A tyrosine on a helix is the landmark of this site on an SMI1/KNR4 family protein from Superficieibacter electus. The site also includes isoleucines, phenylalanines, arginines and acidic loops, and the binder facing it is a nanobody. Every structure and effect described here comes from computer prediction, and none is measured.

Target: MGTLLLPAADLPDGFCYPARFCRLIGQNLLDFDPWIVLTGQYLKIRYDGLRSRYPQRRLIPFARREDNDDVACWEAGKGEKVFIVHDFASPGWEQHETFECFADWFHHALDATLTFDDE

Starting nanobody: QVQLQESGGGLVQAGGSLRLSCAAAGRTSDSNNMGWFRQAPGKEREFVGTMLRRSGRTYYADSVKGRFIISRDNAKNTVYLQMNSLKPEDTAVYYCAAEGQSLRQEEYYQYWGQGTQVTVSS

In silico complex, binder last:
């Protein structure tokens, strides 16, 4: 496994990465246009940025759009839901789509991958 | 470490054209963007355009769309900004940026060139 996720010390209390996401990381499934999984220093940079811009939310990012500023995130205290956050939107206006769990988001991401260049 | 070197700036008359180059040295990721930004005197630096590294798809600020074209040289790890139909308001220092983790947000571009001056006379 050649990628680094956020260490527990940097994460909100009680947050654990979902097992299905860890499986995706372990299989090196990190890039499926238009989504890119965030790892290493770029994960840390985005994490710190989201904490600064949306301090009322405990967002943990895991993937970004290649073609806009949308970021897929978990939110500490909000269970398995995945929140699509439009980064750099004014606070209170950043929340877009929500998915019930990582698997639901992943199905959506794969559909987008199959149609991304259909222009 | 990525090192970026812009070239091709200069003085040009309104309506003219200029091509900027940005040569990259060092390790870059296929999934990260290379982009162009500019800063006019007394203004904040603004997005000009970016190329998605993997697909080659390009995106532009509205103010330059249709006039500026980003391209790349497959052999030289170099991106270009072809600037056509130049206007005095295009006068600025132009910066190349690499390893972008966002389309337009300069905060997420990790490496920057020193900039090259473009001056468009009326």
């Amino acid at each position: 496994m050649g990628t680094l996720l956020l260490p527990a010390a940097d994460l909100p209390d009680g947050f654990c990465y979902p097992a299905r996401f860890c499986r995706l990381i372990g299989q090196n499934l990190l890039d499926f246009d238009p989504w890119i999984v965030l790892t290493g220093q770029y994960l840390k940079i985005r994490y710190d940025g989201l904490r600064s811009r949306y301090p009322q939310r405990r967002l943990i990012p895991f993937a970004r759009r290649e073609d806009n500023d949308d970021v897929a995130c978990w939110e500490a205290g909000k269970g398995e839901k995945v929140f699509i956050v439009h980064d750099f939107a004014s606070p209170g206006w950043e929340q877009h789509e929500t998915f019930e769990c990582f698997a639901d988001w992943f199905h959506h991401a794969l559909d987008a991958t199959l149609t991304f260049d259909d222009e | 470490q990525v090192q970026l070197q812009e070239s091709g700036g200069g003085l040009v008359q309104a309506g003219g054209s200029l091509r900027l180059s940005c040569a990259a040295a060092g390790r870059t990721s296929d999934s990260n963007n290379m982009g162009w930004f500019r800063q006019a005197p007394g203004k904040e630096r603004e997005f000009v355009g970016t190329m998605l590294r993997r697909s080659g798809r390009t995106y532009y600020a509205d103010s330059v769309k249709g006039r500026f074209i980003i391209s790349r040289d497959n052999a030289k790890n170099t991106v270009y900004l072809q600037m056509n139909s130049l206007k005095p308001e295009d006068t600025a220092v132009y910066y190349c940026a690499a390893e972008g983790q966002s389309l337009r947000q300069e905060e997420y571009y990790q490496y920057w060139g020193q900039g090259t001056q473009v001056t468009v006379s009326s």

Numbering runs sequentially along each chain, without an antibody scheme. The nanobody's CDR3 lies against the target's helical Tyr42, Ile45, Arg46 and Arg53 and its loop residue Phe88. CDR1 meets the target's Arg64, while CDR2 reaches its Asp31, Glu66 and Phe116. All substitutions are in the nanobody, and each mutant is compared with the baseline, the best design so far.

Problem: What does Arg57→Lys do in CDR2?

Solution: It is predicted to be tolerated, and the baseline stays. The arginine rests on the target's Phe116, whereas the lysine only grazes its Glu119. Keeping a long, positive side chain may be enough at this stage.

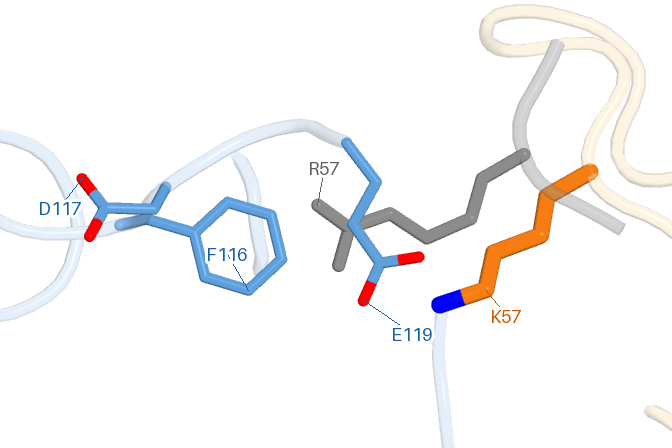
Arg57→Lys near the target's Phe116, Asp117 and Glu119, with the old side chain gray, the new one orange and target residues blue. These views use one predicted model apiece and draw its polar contacts as dashes; a bond that most other predictions lack is treated as absent in the text.

Problem: How does Asn32→Glu/Gly100→Gln fare, with changes in CDR1 and CDR3?

Solution: It is predicted to be severely damaging and is discarded. The nanobody's Asn32 hydrogen-bonds to the target's Arg64, which Gly100 also brushes. The mutant cannot be placed reliably. A side chain at position 100 may crowd the loop, but either substitution could be responsible.

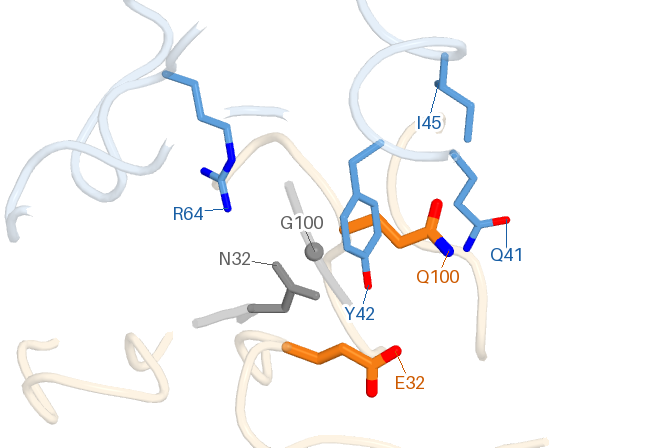
Asn32→Glu/Gly100→Gln with the target's Gln41, Tyr42, Ile45 and Arg64.

Problem: What follows from Leu52→Pro/Tyr108→Arg, in CDR2 and CDR3?

Solution: The pair is expected to hurt badly, so the baseline stands. The nanobody's Leu52 touches the target's Glu66. Its Tyr108 nestles among the target's Ile45, Arg46, Arg53 and Phe88, hydrogen-bonding to Arg53 and Asp87. No dependable binding mode emerges for the mutant. An arginine among arginines could be repelled, and proline could distort CDR2.

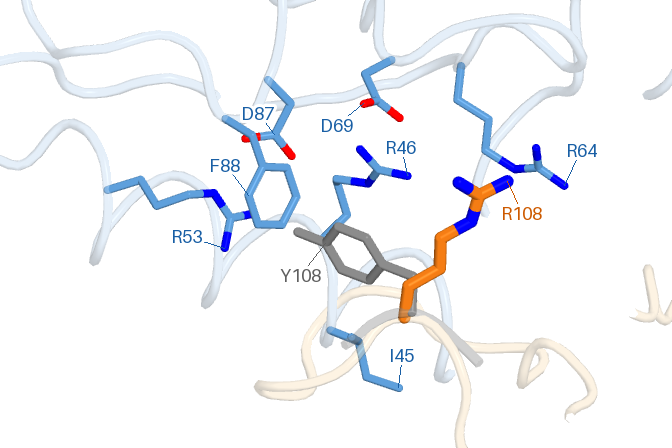
Tyr108→Arg, overlaid on the baseline's pose, with the target's Ile45, Arg46, Arg53 and Phe88.

Problem: What about Gln110→Phe in CDR3?

Solution: This is predicted to strengthen binding and becomes the baseline. Glutamine contacts the target's Tyr42, while phenylalanine covers both Tyr42 and Ile45. A nonpolar ring plausibly suits this hydrophobic face of the helix better than an amide does. Elsewhere, the nanobody's Leu52 reaches the target's Asp67, and the backbone of its Leu103 hydrogen-bonds to the target's Asp69.

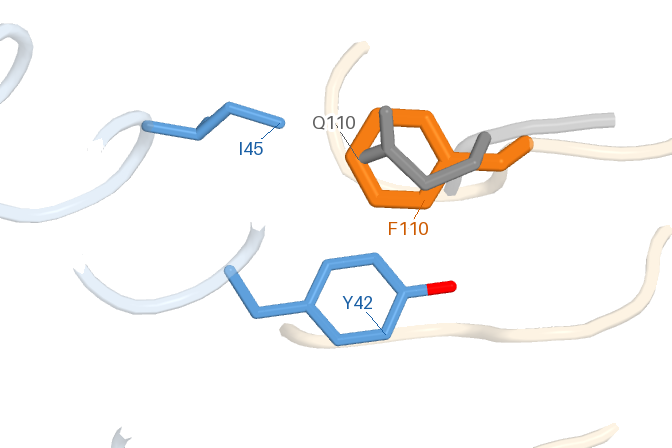
Gln110→Phe beside the target's Tyr42 and Ile45.

Problem: How does CDR3 respond to Gln101→Tyr/Tyr108→Trp?

Solution: The mutant is a far poorer predicted binder and is dropped. The nanobody's Gln101 lies against the target's Tyr42 and Arg64, with a hydrogen bond to Arg64 and a backbone-mediated one to Arg46. Its Tyr108 now hydrogen-bonds to the target's Arg53 and Ile45 backbone. With both side chains enlarged, the complex becomes uncertain, perhaps because these snug positions lack room.

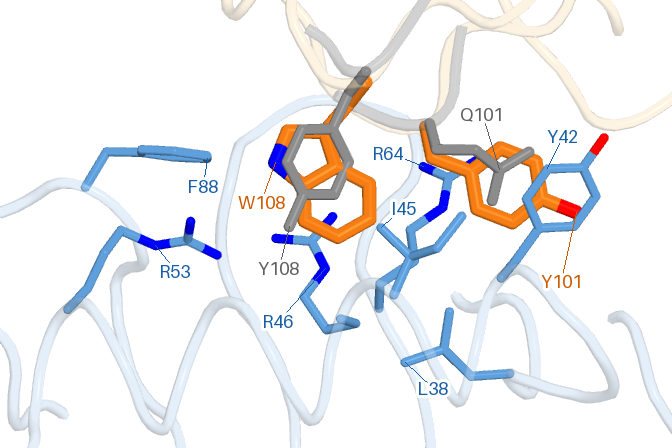
Gln101→Tyr/Tyr108→Trp among the target's Tyr42, Ile45, Arg46, Arg53, Arg64 and Phe88.

Problem: What is the effect of Ser31→Arg in CDR1?

Solution: Predicted binding is essentially unchanged, and the baseline keeps its serine. That residue touches the target's Ile36 and uses its backbone to hydrogen-bond to Arg64. Arginine keeps the Ile36 contact and forms a salt bridge with the target's Asp31, but the backbone bond goes. The nanobody's Arg54 also loses its salt bridge to the target's Asp33, so gains and losses may cancel.

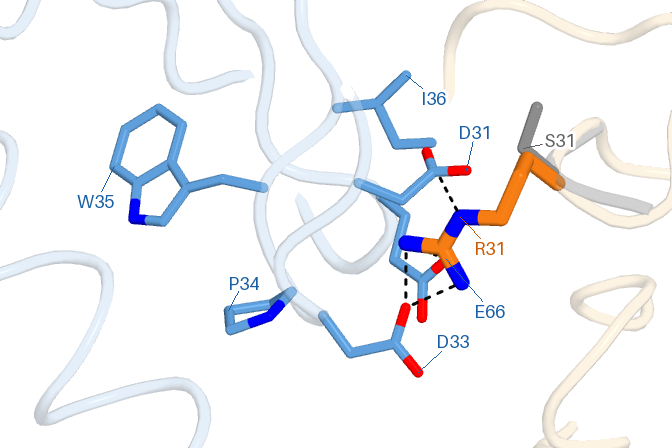
Ser31→Arg near the target's Asp31, Asp33, Ile36 and Glu66.

Problem: What does Tyr108→Trp do on its own?

Solution: It is predicted to weaken binding drastically and is not kept. Tyrosine fits against the target's Ile45, Arg46 and Phe88 while hydrogen-bonding to Arg53 and the Ile45 backbone. With tryptophan, no convincing complex forms. Being aromatic is apparently insufficient, since the indole is bulkier and lacks the hydroxyl. This substitution alone could account for the earlier result with Gln101→Tyr.

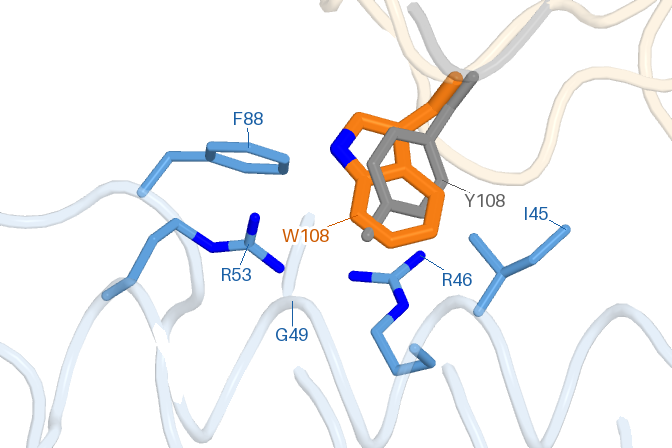
Tyr108→Trp among the target's Ile45, Arg46, Gly49, Arg53 and Phe88.

Problem: Where does Gln105→Ser/Phe110→Leu leave CDR3?

Solution: The combination is expected to hurt, and the baseline is retained. Serine, like glutamine, contacts the target's Phe88. Leucine touches the target's Gln41 and Tyr42 but gives up Ile45. The nanobody's Ser31 and Arg57 also lose the target's Ile36 and Phe116, respectively. Poorer coverage of the helix is a reasonable explanation, though the serine may contribute.

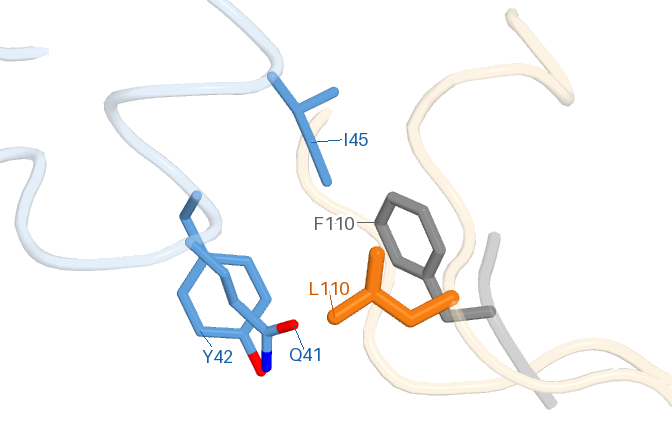
Phe110→Leu beside the target's Gln41, Tyr42 and Ile45.

Problem: How does Asn32→Gly/Gln105→Val compare, in CDR1 and CDR3?

Solution: It is predicted to be advantageous, and both substitutions enter the baseline. The nanobody's Asn32 by now only skims the target's Tyr42 and Arg64, and glycine makes no lasting contact. Valine takes over from glutamine against the target's Phe88, a sensible partner for a nonpolar side chain. The nanobody's own Arg53 gains a salt bridge to the target's Asp31 and a backbone hydrogen bond to Glu66. Neither substitution can be credited alone.

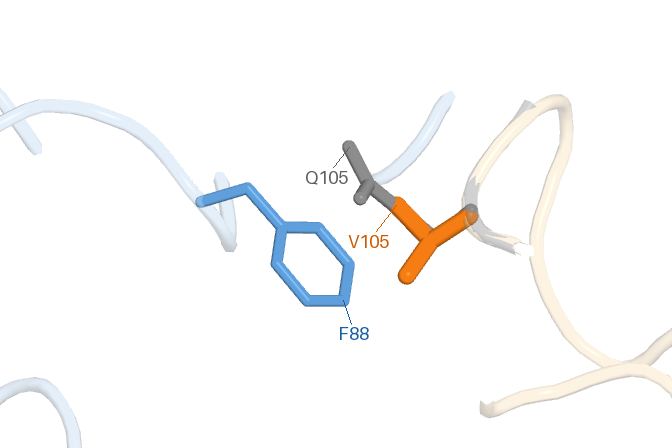
Gln105→Val next to the target's Phe88.

Problem: What happens with Asp30→Glu/Tyr108→Trp, in CDR1 and CDR3?

Solution: This is a much poorer predicted binder and is set aside. The nanobody's Asp30 has no stable partner on the target, whereas Tyr108 still sits against the target's Ile45, Arg46 and Phe88. The mutant's position is unresolved. Given its effect alone, tryptophan is the likely cause, and we learn little about position 30.

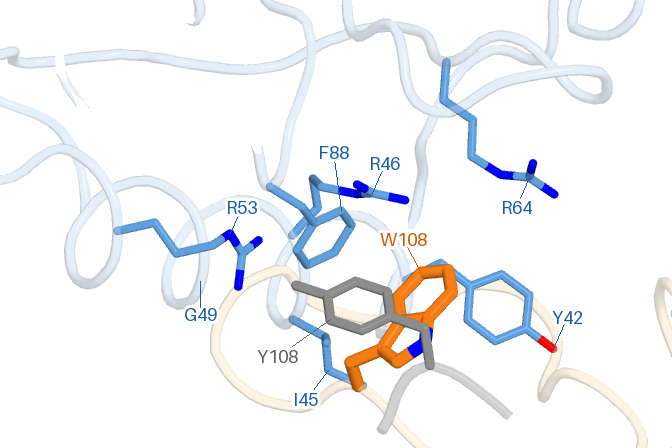
Tyr108→Trp, overlaid on the baseline's pose, with the target's Ile45, Arg46, Arg53 and Phe88.

Problem: What does Ser102→Asp do in CDR3?

Solution: It is predicted to weaken binding, so serine stays. Serine hydrogen-bonds to the target's Asp69. Aspartate gains a salt bridge with the target's Arg46, but brings its negative charge close to Asp69, and the nanobody's Leu103 loses its backbone bond to that residue. Repulsion and lost hydrogen bonds appear to outweigh the new ion pair.

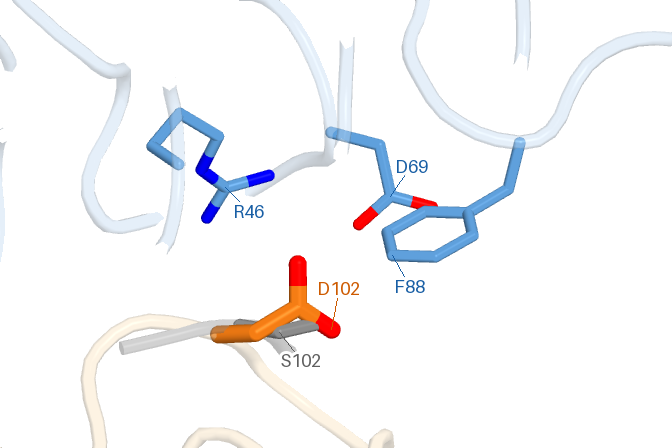
Ser102→Asp with the target's Arg46, Asp69 and Phe88.

Problem: How does Arg57→Tyr/Tyr108→Glu turn out, in CDR2 and CDR3?

Solution: The prediction is heavily damaging, and neither substitution is kept. The nanobody's Arg57 now rests on the target's Phe116 and engages Asp117 through a salt bridge and a hydrogen bond to its backbone. Tyrosine cannot supply that charge, and glutamate at 108 lacks the ring that meets the target's Ile45 and Phe88. Either loss might explain why the mutant has no trustworthy placement.

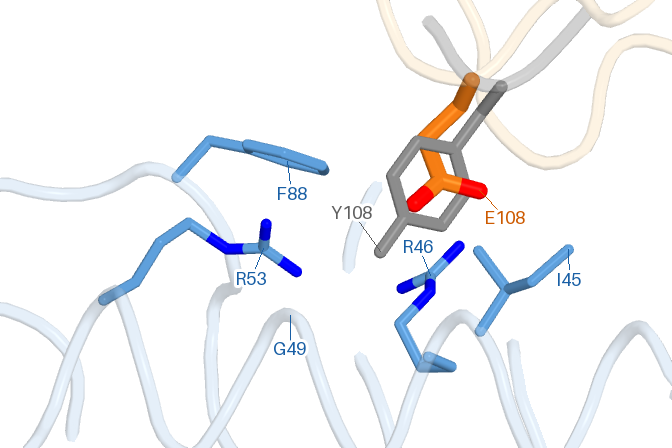
Tyr108→Glu among the target's Ile45, Arg46, Arg53 and Phe88.

Problem: What comes of Gln101→Arg/Phe110→Trp in CDR3?

Solution: Together they are expected to hurt greatly, leaving the baseline in place. The nanobody's Gln101 hydrogen-bonds to the target's Arg46 and Arg64, and its Phe110 covers the target's Tyr42 and Ile45. The mutant's arrangement is too uncertain to read. Arginine would bring like charges together, and tryptophan may be too large, but these effects are not separated.

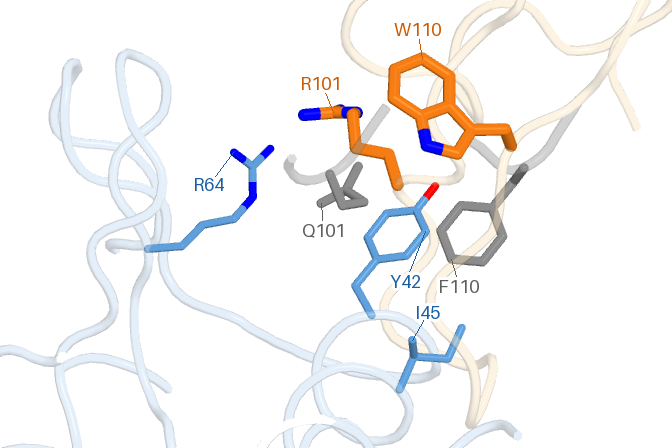
Gln101→Arg/Phe110→Trp, overlaid on the baseline's pose, with the target's Tyr42, Ile45 and Arg64.

Problem: What does Leu52→Arg/Arg53→Phe do in CDR2?

Solution: The mutant is a better predicted binder and becomes the baseline. Leucine simply touches the target's Glu66 and Asp67, whereas arginine at 52 forms salt bridges with its Asp31, Asp33 and Glu66 and lies against Ile36. Phenylalanine at 53 gives up the old arginine's bonds to Asp31 and Glu66 and finds no steady partner. The nanobody's Arg57 adds salt bridges to the target's Asp33 and Glu66, and its Tyr59 hydrogen-bonds to Glu66. Positive charge seems better placed at 52 to serve this acidic cluster.

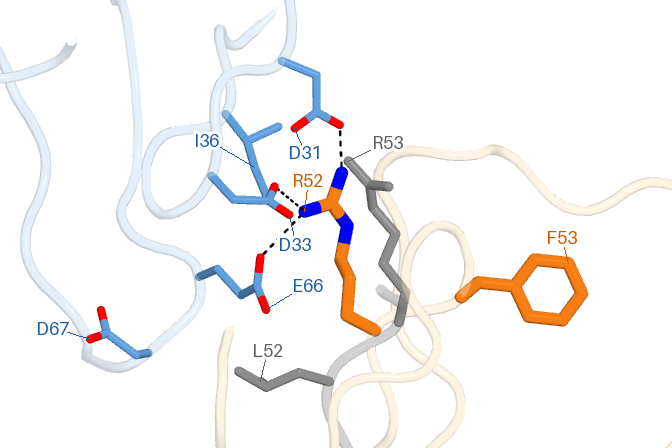
Leu52→Arg/Arg53→Phe facing the target's Asp31, Asp33, Ile36, Glu66 and Asp67.

Problem: What if Arg52→Leu is made while the nanobody keeps Phe53?

Solution: The reversal is predicted to be damaging, so arginine remains. Leucine returns to the target's Glu66 and Asp67 but cannot form the salt bridges. The nanobody's Arg57 and Tyr59 also lose their new bonds, and backbone hydrogen bonds gained elsewhere apparently do not compensate. This isolates a contribution from Arg52, which seems to organize its neighbours as well as engage the acids itself.

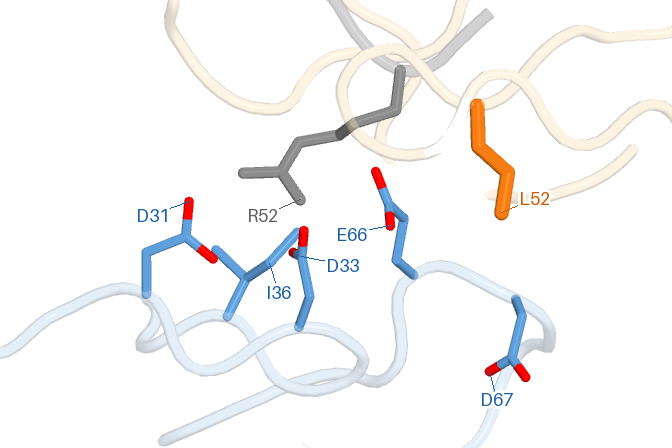
Arg52→Leu facing the target's Asp31, Asp33, Ile36, Glu66 and Asp67.

Problem: How does Ser29→Asn/Arg57→Glu fare, in CDR1 and CDR2?

Solution: It is predicted to weaken binding sharply and is discarded. The nanobody's Ser29 has only a glancing contact with the target's Tyr42, and asparagine has no steady one. Its Arg57 bridges to the target's Asp33, Glu66 and Asp117 and leans on Phe116, all of which glutamate abandons. The nanobody's Arg52 also loses the target's Asp31 and Ile36. Charge reversal beside an acidic surface is the probable cause, although it is not tested alone.

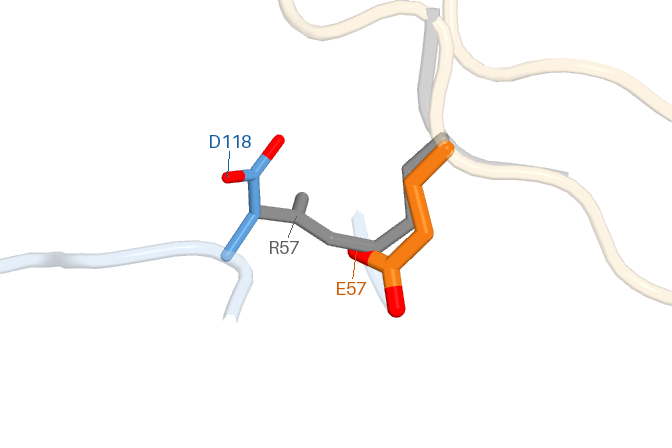
Arg57→Glu, with the baseline overlaid on the mutant's pose, near the target's Asp118.

The best design overall carries Asn32→Gly/Leu52→Arg/Arg53→Phe/Gln105→Val/Gln110→Phe. It is a far better predicted binder than the starting nanobody, and its interface is modelled with confidence.

Final nanobody: QVQLQESGGGLVQAGGSLRLSCAAAGRTSDSGNMGWFRQAPGKEREFVGTMRFRSGRTYYADSVKGRFIISRDNAKNTVYLQMNSLKPEDTAVYYCAAEGQSLRVEEYYFYWGQGTQVTVSS

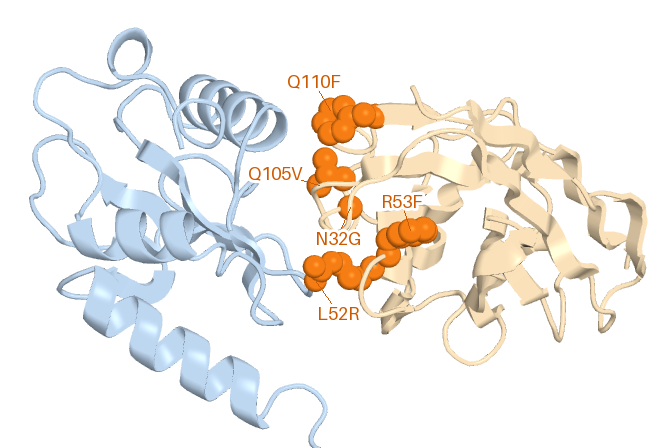
The whole final complex, with the target pale blue, the nanobody pale orange and side chains that differ from the start as orange spheres.

What, then, does this target want? In CDR3, the predictions favor tyrosine at 108, fitted among the target's Ile45, Arg46, Arg53 and Phe88, and phenylalanine at 110 across its Tyr42 and Ile45. They favor keeping neutral hydrogen-bonding residues at 101 and 102, glutamine for the target's Arg64 and serine for its Asp69. Valine at 105 is compatible with the target's Phe88, though its benefit is not separated from that of glycine at 32.

In CDR2, the predictions favor positive charge facing the target's Asp31, Asp33, Glu66 and Asp117. The clearest case is the nanobody's Arg52, supported by its Arg54 and Arg57, with Tyr59 adding a hydrogen bond. They argue against tryptophan at 108 and aspartate at 102. Less certainly, because these changes come in pairs, they also argue against a charge at 108, a larger residue at 101 or an acid at 57.